# Mutating a minibinder against TusB

The target is the sulfur relay protein TusB from Vibrio.

Target sequence: MLYIVTTPEKATLAVQFATPTDALLLTQSAVYLTNPKHAQHHVLNTSLCQVLALNIDLKARGIEQLIAQGVSSIDIDEFVDLTAKHLKSVSW

Starting binder sequence: MSNMSPKVRKVYDRSVELEKKMKEEYEGDSGGFMAAFLSLFADILRESGLSLEERKEVAKAVLA

Structure prediction before any mutation:
């Protein structure tokens, strides 16, 4: 399952459902969680699956250089690769 | 891209039409719009019959 989330609150919920073979894609304001200084950053440590952040959203918010170790920034090509790897996507 | 094959162009046109309709439906809610659009766009790509390279061509044209 590819989880697409847009807020830190939705990411907090998604980590409770994700299995090791899933992926969590942070978009929009959810990308702020990638910064270790974010108050809720620790939630990502509970994730059983790969945590990814959409590069266009990181750049738009000026935090591209603040991403914690363990979170991957992905571009459009990599997004397409994810959609081919996972049969379903869920967005809340 | 003006050089898209007819197969690729059809998927591109469907994706742009979806994006336009959803922007209107989600007026003022850019976060809700983007999540819903990306999920539906992923389904369009999965169902398209396009090669992975063709899907990347469409996605770059739509999302860039």

Nothing here is measured: every structure and outcome is a computed prediction.

## The binder's contact face on helices 2 and 3

Q: Binder Ala59, on helix 3, grazes target Ile76 and Val80. With Ala59Phe, would the complex be more or less stable?

A: Far less stable, by prediction, so the starting design remains the parent sequence. No reliable bound arrangement emerges, perhaps because the ring cannot fit where a methyl group does.

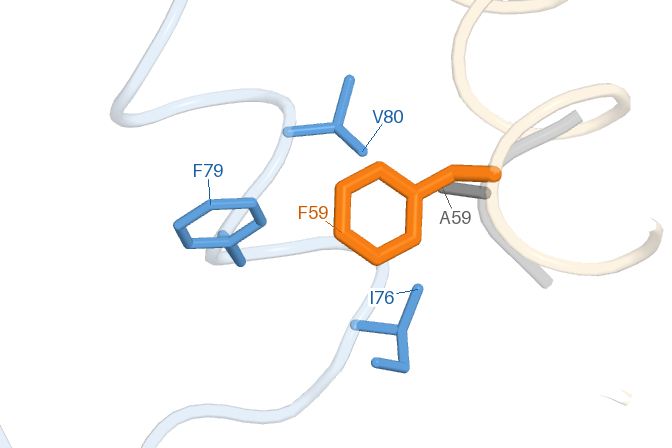
Ala59Phe with target Ile76, Phe79 and Val80, showing the old side chain in gray, the new in orange and target residues in blue. Throughout, dashed lines are the polar contacts of just the one model drawn; some don't hold up in repeat predictions, and the text doesn't count them.

Q: Binder Phe41, on helix 2, only brushes target Phe79. Is Phe41Leu worth making?

A: Not for binding; little change is expected, and the mutation is not kept. Leucine makes no lasting target contact, but there seems little to lose in this parent sequence.

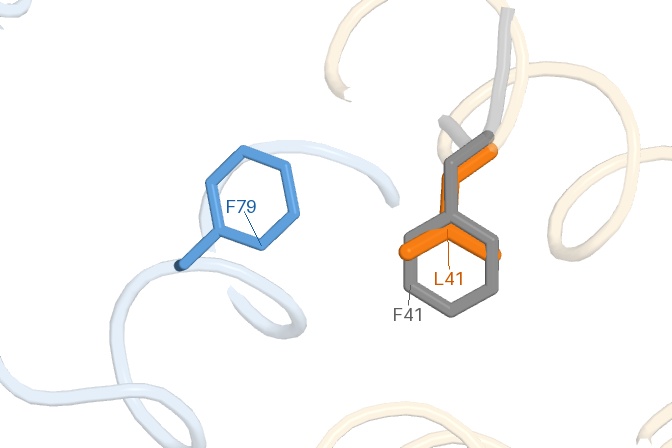
Phe41Leu with target Phe79.

Q: Binder Arg46, on helix 2, hydrogen-bonds to target Ser89 and the backbone of Thr83 and His86, while lying against Thr83, Leu87 and Lys88. Does Arg46Gly make the binder stickier?

A: No, it is predicted to be less sticky. Glycine gives up that whole network, the likely cause, and binder Leu38 also loses contact with target Ile4.

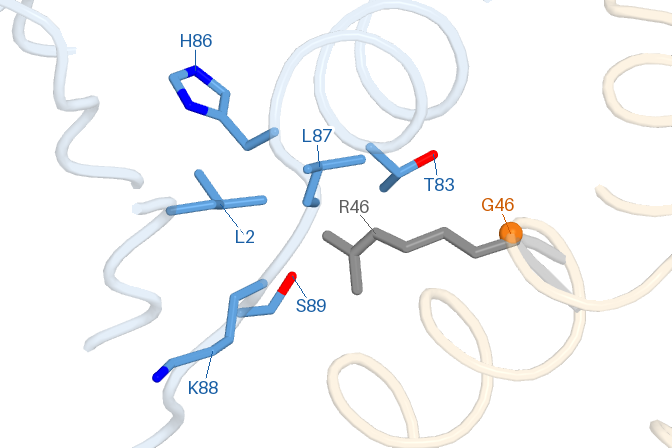
Arg46Gly with target Leu2, Thr83, His86, Leu87, Lys88 and Ser89.

Q: If Arg46Trp, replacing the same hydrogen-bonding arginine, were the only difference from the parent sequence, would binding remain the same?

A: No, predicted binding decreases. Tryptophan rests on target Ala84 and Leu87, while binder Ser39 and Leu52 reach target Ser91 and Val80, respectively. This packing apparently cannot replace the lost hydrogen bonds.

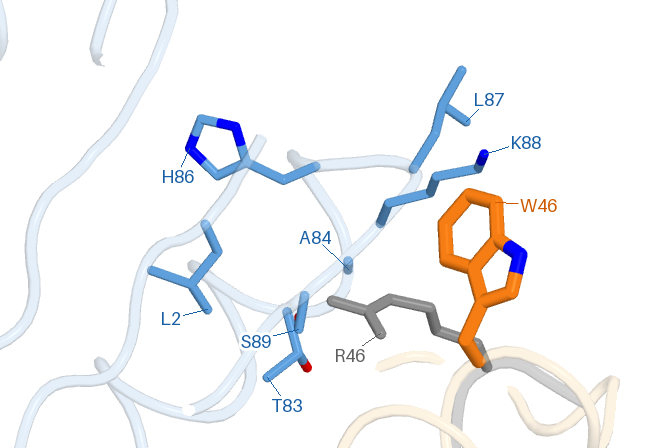
Arg46Trp with target Leu2, Thr83, Ala84 and His86 through Ser89.

Q: Binder Ser39, on helix 2, lightly touches target strand residues Ile4, Ser89 and Ser91. Would Ser39Ala make the complex more or less stable?

A: About equally stable in the prediction, so serine stays. Alanine makes the same faint contacts, suggesting that the hydroxyl contributes little.

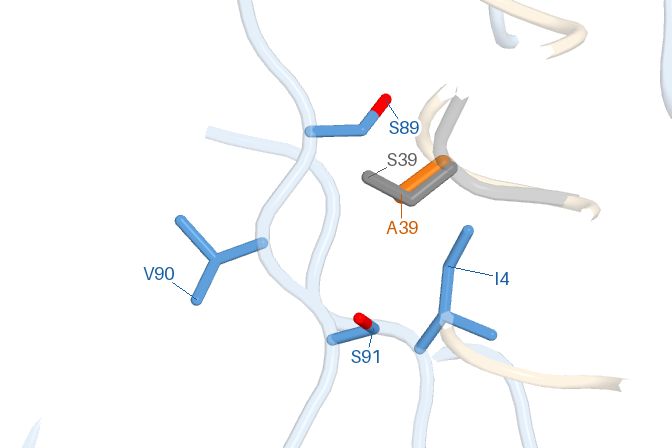
Ser39Ala with target Ile4, Ser89, Val90 and Ser91.

Q: Arg46Gln puts a shorter, neutral side chain where the binder meets target Thr83 and His86 through Ser89. Is it worth it?

A: Probably not; binding is predicted to fall. Glutamine keeps the backbone hydrogen bonds and the packing against target Thr83, but loses Leu87, Lys88 and Ser89. Arginine's reach and multiple hydrogen-bond donors probably both matter.

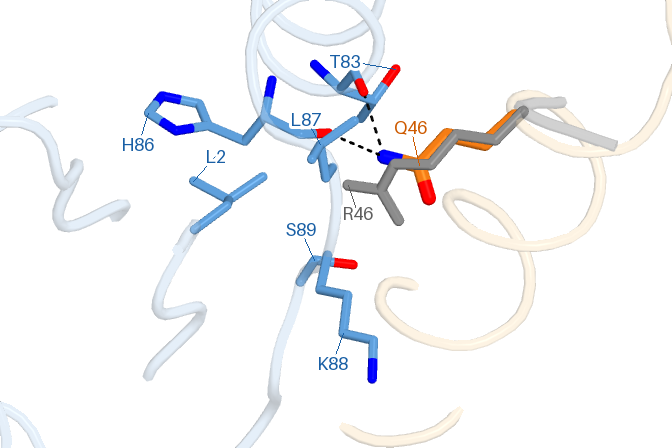
Arg46Gln with target Leu2, Thr83 and His86 through Ser89.

## The start of helix 2 and the binder's tail

Q: Binder Ser30, early in helix 2, grazes target Gln28. Does Ser30Tyr make the binder stickier?

A: No, it is modelled as about equally sticky, and serine stays. The ring lies against target Gln28, but covering this polar loop residue seems to add little.

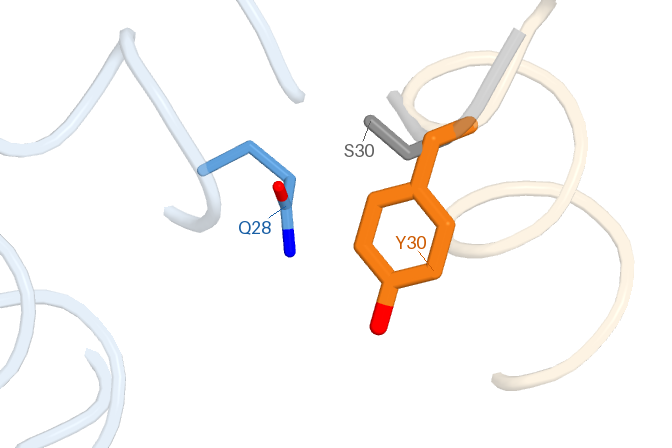
Ser30Tyr with target Gln28.

Q: The binder's neighboring Gly31 scarcely reaches target Thr6 and Gln28. If Gly31Asp were the only change, would binding remain the same?

A: No, predicted binding increases, and Gly31Asp joins the parent sequence. Aspartate settles against both target residues. A short polar side chain plausibly suits these polar loops, and replacing flexible glycine may also steady the helix.

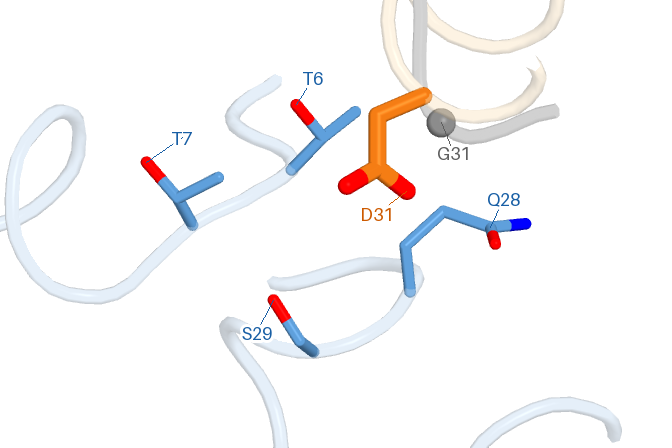
Gly31Asp with target Thr6, Thr7, Gln28 and Ser29.

Q: Ala64, at the binder's C-terminus, brushes target Ile76. With Ala64Gln, would the complex be more or less stable?

A: More stable, by prediction, and the mutation is carried forward. Glutamine leans on target Ile76, so its longer reach may help, though this contact need not be the whole reason.

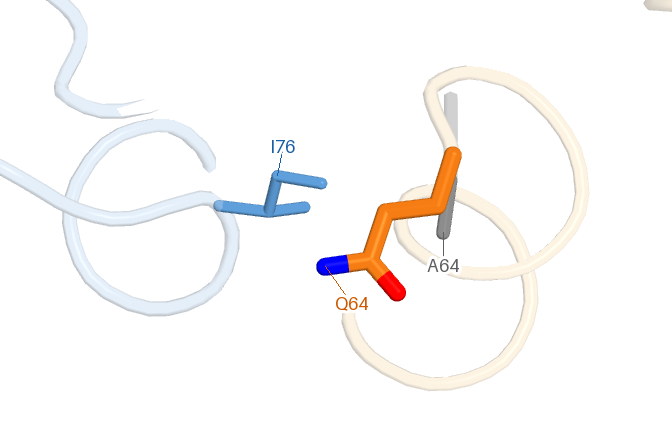
Ala64Gln with target Ile76.

## The middle of helix 2

Q: Binder Ala42 sits against target Thr83, binder Ala36 grazes target Ser91, and binder Leu45 grazes target Val80 and Thr83. Is Ala36His/Ala42Tyr/Leu45Val worth making?

A: Probably not; binding is predicted to fall sharply. Binder His36 and Val45 hardly engage, while Tyr42 presses against target Leu2, Phe79, Leu82, Thr83, Lys88 and Ser89 and hydrogen-bonds to the backbone of Leu82 and His86. Among other shifts, binder Arg46 loses target Lys88 and Ser89, and binder Lys60 loses target Ile76. Crowding by tyrosine is plausible, but this trial cannot separate the mutations.

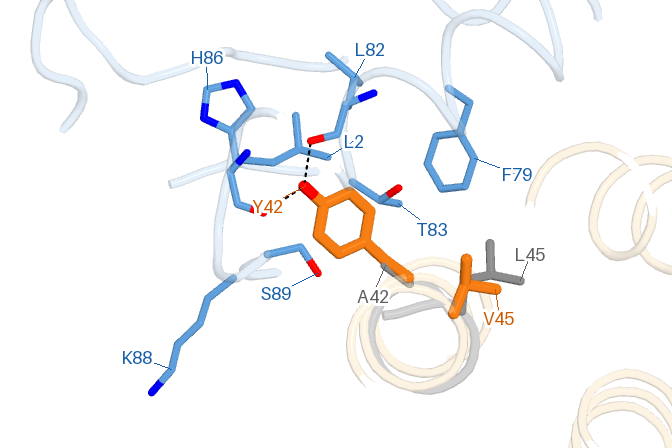
Ala42Tyr/Leu45Val with target Leu2, Phe79, Leu82, Thr83, His86, Lys88 and Ser89.

Q: In the current parent sequence, binder Phe41 rests against target Phe79. Does Phe41Tyr make the binder stickier?

A: No, it is expected to be less sticky. Tyrosine fails to hold that contact, possibly because its hydroxyl is poorly accommodated near a nonpolar surface.

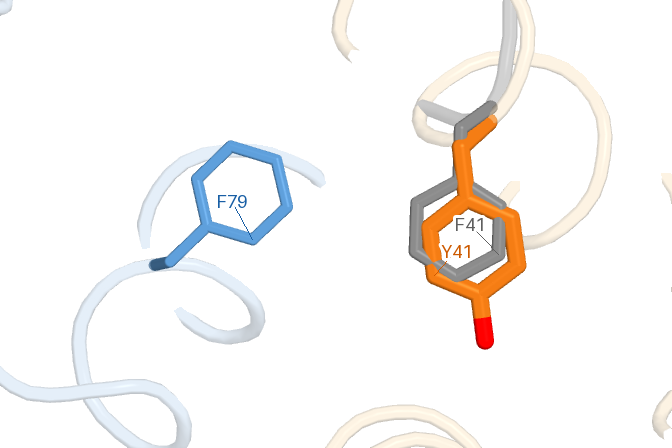
Phe41Tyr with target Phe79.

Q: Binder Ala42 nestles against target Thr83. If Ala42His were the only difference, would binding remain the same?

A: No, predicted binding drops steeply. Histidine contacts target Leu2, Leu82, Thr83 and Ser89 and bonds to the backbone of Leu82 and Thr83. Binder Ser39 gains hydrogen bonds to target Ser89, but binder Arg46 loses its own to target Thr83 and Ser89. As in the Tyr42 trial, a ring here seems to disturb the arginine, so more contacts need not mean a better fit.

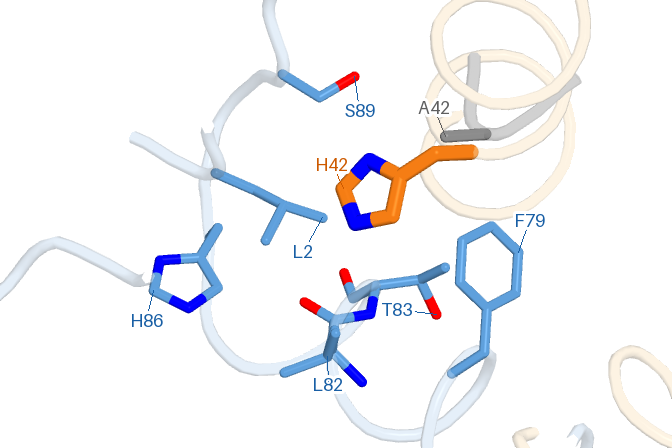
Ala42His with target Leu2, Phe79, Leu82, Thr83, His86 and Ser89.

## Helix 1, behind the contact face

Q: Binder Met22 has no persistent target contact. Would Met22Leu make the complex more or less stable?

A: More stable in the prediction, so it enters the parent sequence. Leucine also stays clear of the target, and contacts do not explain the gain. Better packing within the binder is one possibility.

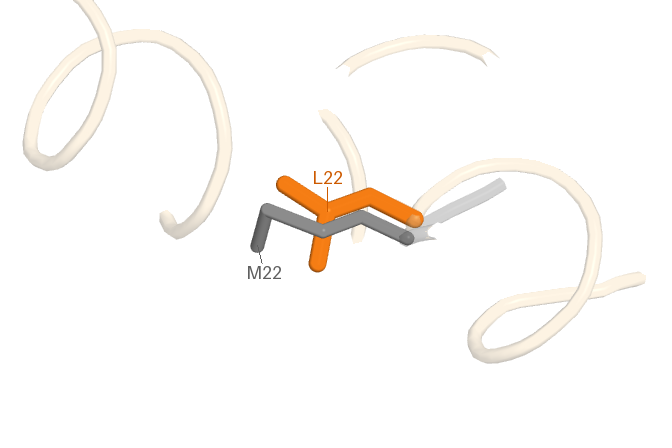
Met22Leu, with no target residue near enough to draw.

## Across helices 2 and 3 and the tail

Q: Ala59Glu adds a charge where the binder's alanine skims target Ile76 and Val80. Is it worth it?

A: Probably not; a large loss of binding is predicted, and the binder cannot be placed reliably. Since phenylalanine does the same, size is the likely shared problem, perhaps compounded here by burying a charge.

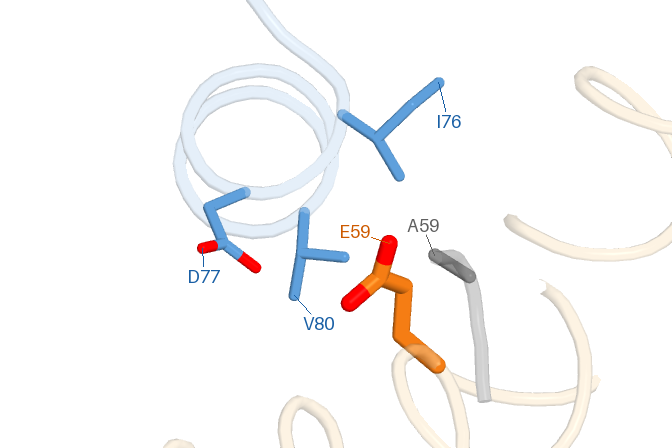
Ala59Glu with target Ile76, Asp77 and Val80.

Q: Binder Ser39 grazes target Ile4, Ser89 and Ser91, and binder Phe41 meets target Phe79. On helix 3, binder Lys60 lies against target Ile76 and forms a salt bridge with Asp77. Does Ser39Leu/Phe41Val/Lys60Tyr make the binder stickier?

A: No, it is computed to be less sticky. Leucine covers target Ser89, Val90 and Ser91, but valine hardly reaches Phe79. Tyrosine contacts target Ile76 and Asp77, trading the salt bridge for a hydrogen bond. Binder Leu38 gains target Phe79, while binder Ala35 loses its backbone hydrogen bond to target Ser91. Any of the mutations could contribute to the decline.

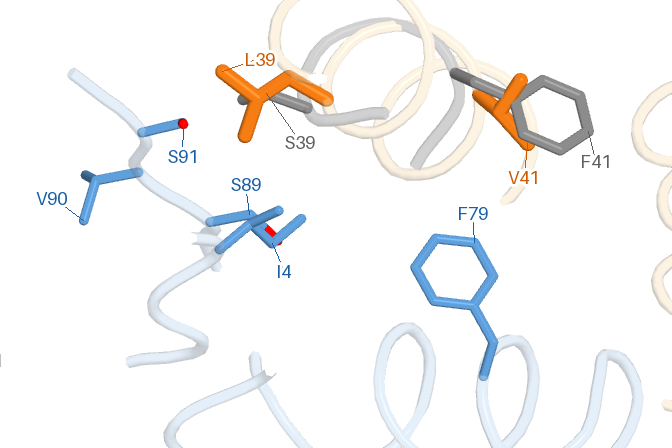
Ser39Leu/Phe41Val with target Ile4, Phe79, Ser89, Val90 and Ser91.

Q: On helix 2, binder Met34 rests on target Gln28. On helix 3, binder Leu52 brushes target Val80, Asp81 and Ala84, and binder Ala59 brushes target Ile76 and Val80. With only Met34Arg/Leu52Phe/Ala59Ser, would binding remain the same?

A: No, it is predicted to decrease. Arginine keeps target Gln28 and adds a salt bridge to Asp57, phenylalanine meets target Ala84, and serine keeps alanine's faint contacts. These contacts neither explain the loss nor single out a mutation.

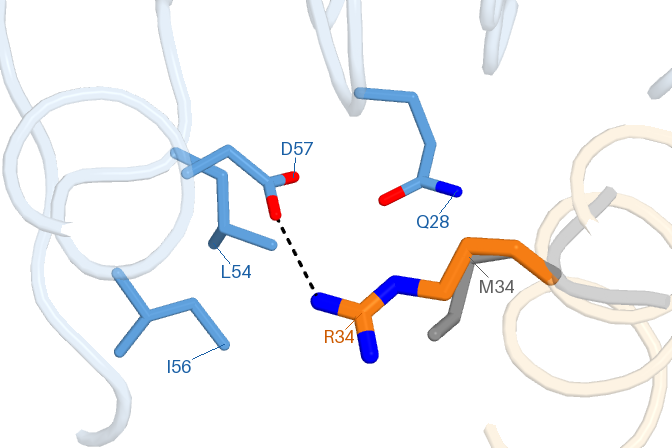
Met34Arg with target Gln28, Leu54, Ile56 and Asp57.

Q: Binder Gln64 now only grazes target Ile56 and Ile76. With Gln64Ile, would the complex be more or less stable?

A: Less stable, by prediction. Isoleucine sits against target Ile76, but binder Leu38 and Phe41 lose target Thr27 and Phe79, respectively. Touching target Ile76 is apparently not enough, and a branched side chain may shift how the binder sits.

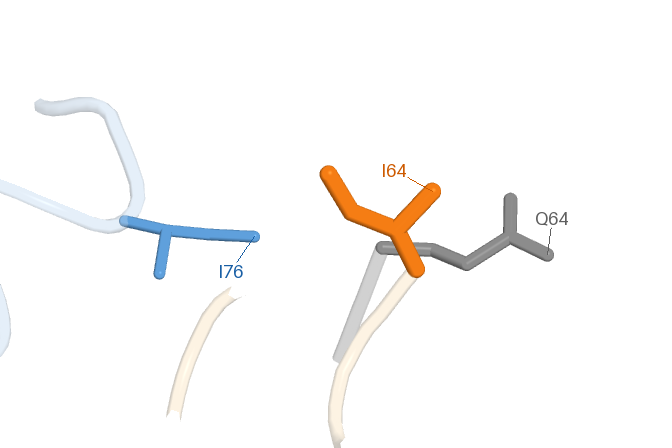
Gln64Ile with target Ile76.

Q: Binder Lys60 lies along target Ile76 and pairs with Asp77. Is Lys60Arg worth making?

A: Not for binding; little change is expected, so lysine stays. Arginine keeps the salt bridge without the packing, suggesting that positive charge is the main requirement.

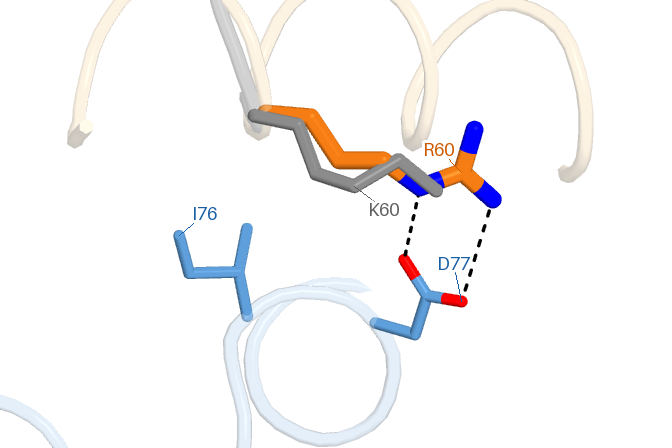
Lys60Arg with target Ile76 and Asp77.

Q: Binder Met1, at the N-terminus, and Ser30 and Gly32, on helix 2, currently have no lasting target contacts. Does Met1Ser/Ser30Thr/Gly32Ala make the binder stickier?

A: Yes, it is predicted to be stickier, and all three are kept. Only the threonine touches the target, faintly at Gln28, while binder Asp31 gains contact with target Thr7. Replacing glycine may firm up the helix, but no mutation can be credited alone.

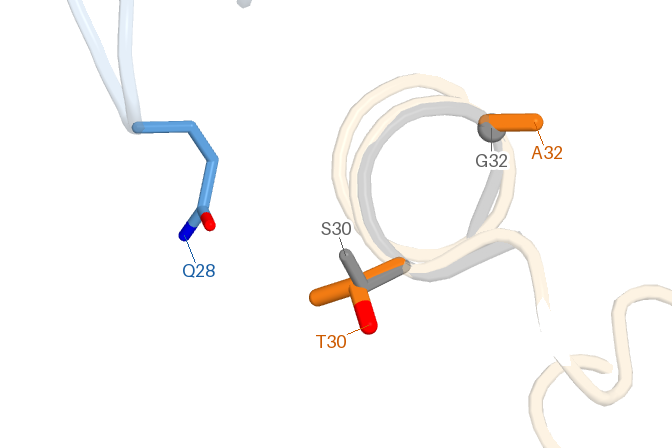
Ser30Thr/Gly32Ala with target Gln28.

## The whole interface

The best design carries Met1Ser/Met22Leu/Ser30Thr/Gly31Asp/Gly32Ala/Ala64Gln. It is predicted to bind far better than the starting design, with a confidently modelled interface.

Final binder sequence: SSNMSPKVRKVYDRSVELEKKLKEEYEGDTDAFMAAFLSLFADILRESGLSLEERKEVAKAVLQ

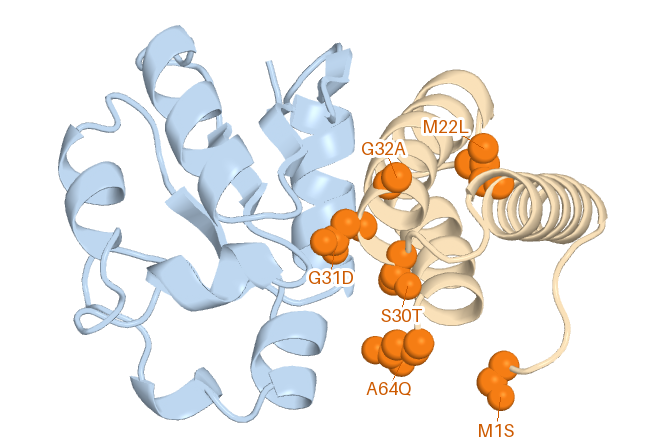
The final complex, with the target pale blue, the binder pale orange and side chains that differ from the start as orange spheres.

The predictions favor arginine at binder position 46, hydrogen-bonding to target Ser89 and the backbone of Thr83, His86 and Leu87. Nonpolar binder Leu38, Phe41 and Leu63 cover target Ile4, Thr27, Ile76 and Phe79, while positive side chains at binder positions 56 and 60 pair with target Asp81 and Asp77, respectively. Binder Met34 meets target Gln28, and binder Ala35 makes a backbone hydrogen bond to target Ser91.

At the edges, the predictions favor binder Asp31 against target Thr6 and Thr7, and binder Gln64 beside target Ile76, along with binder Leu22 away from the interface. They disfavor tyrosine at binder position 41, every replacement tried for Arg46 and, most strongly, large side chains at binder positions 42 and 59, where alanine fares best.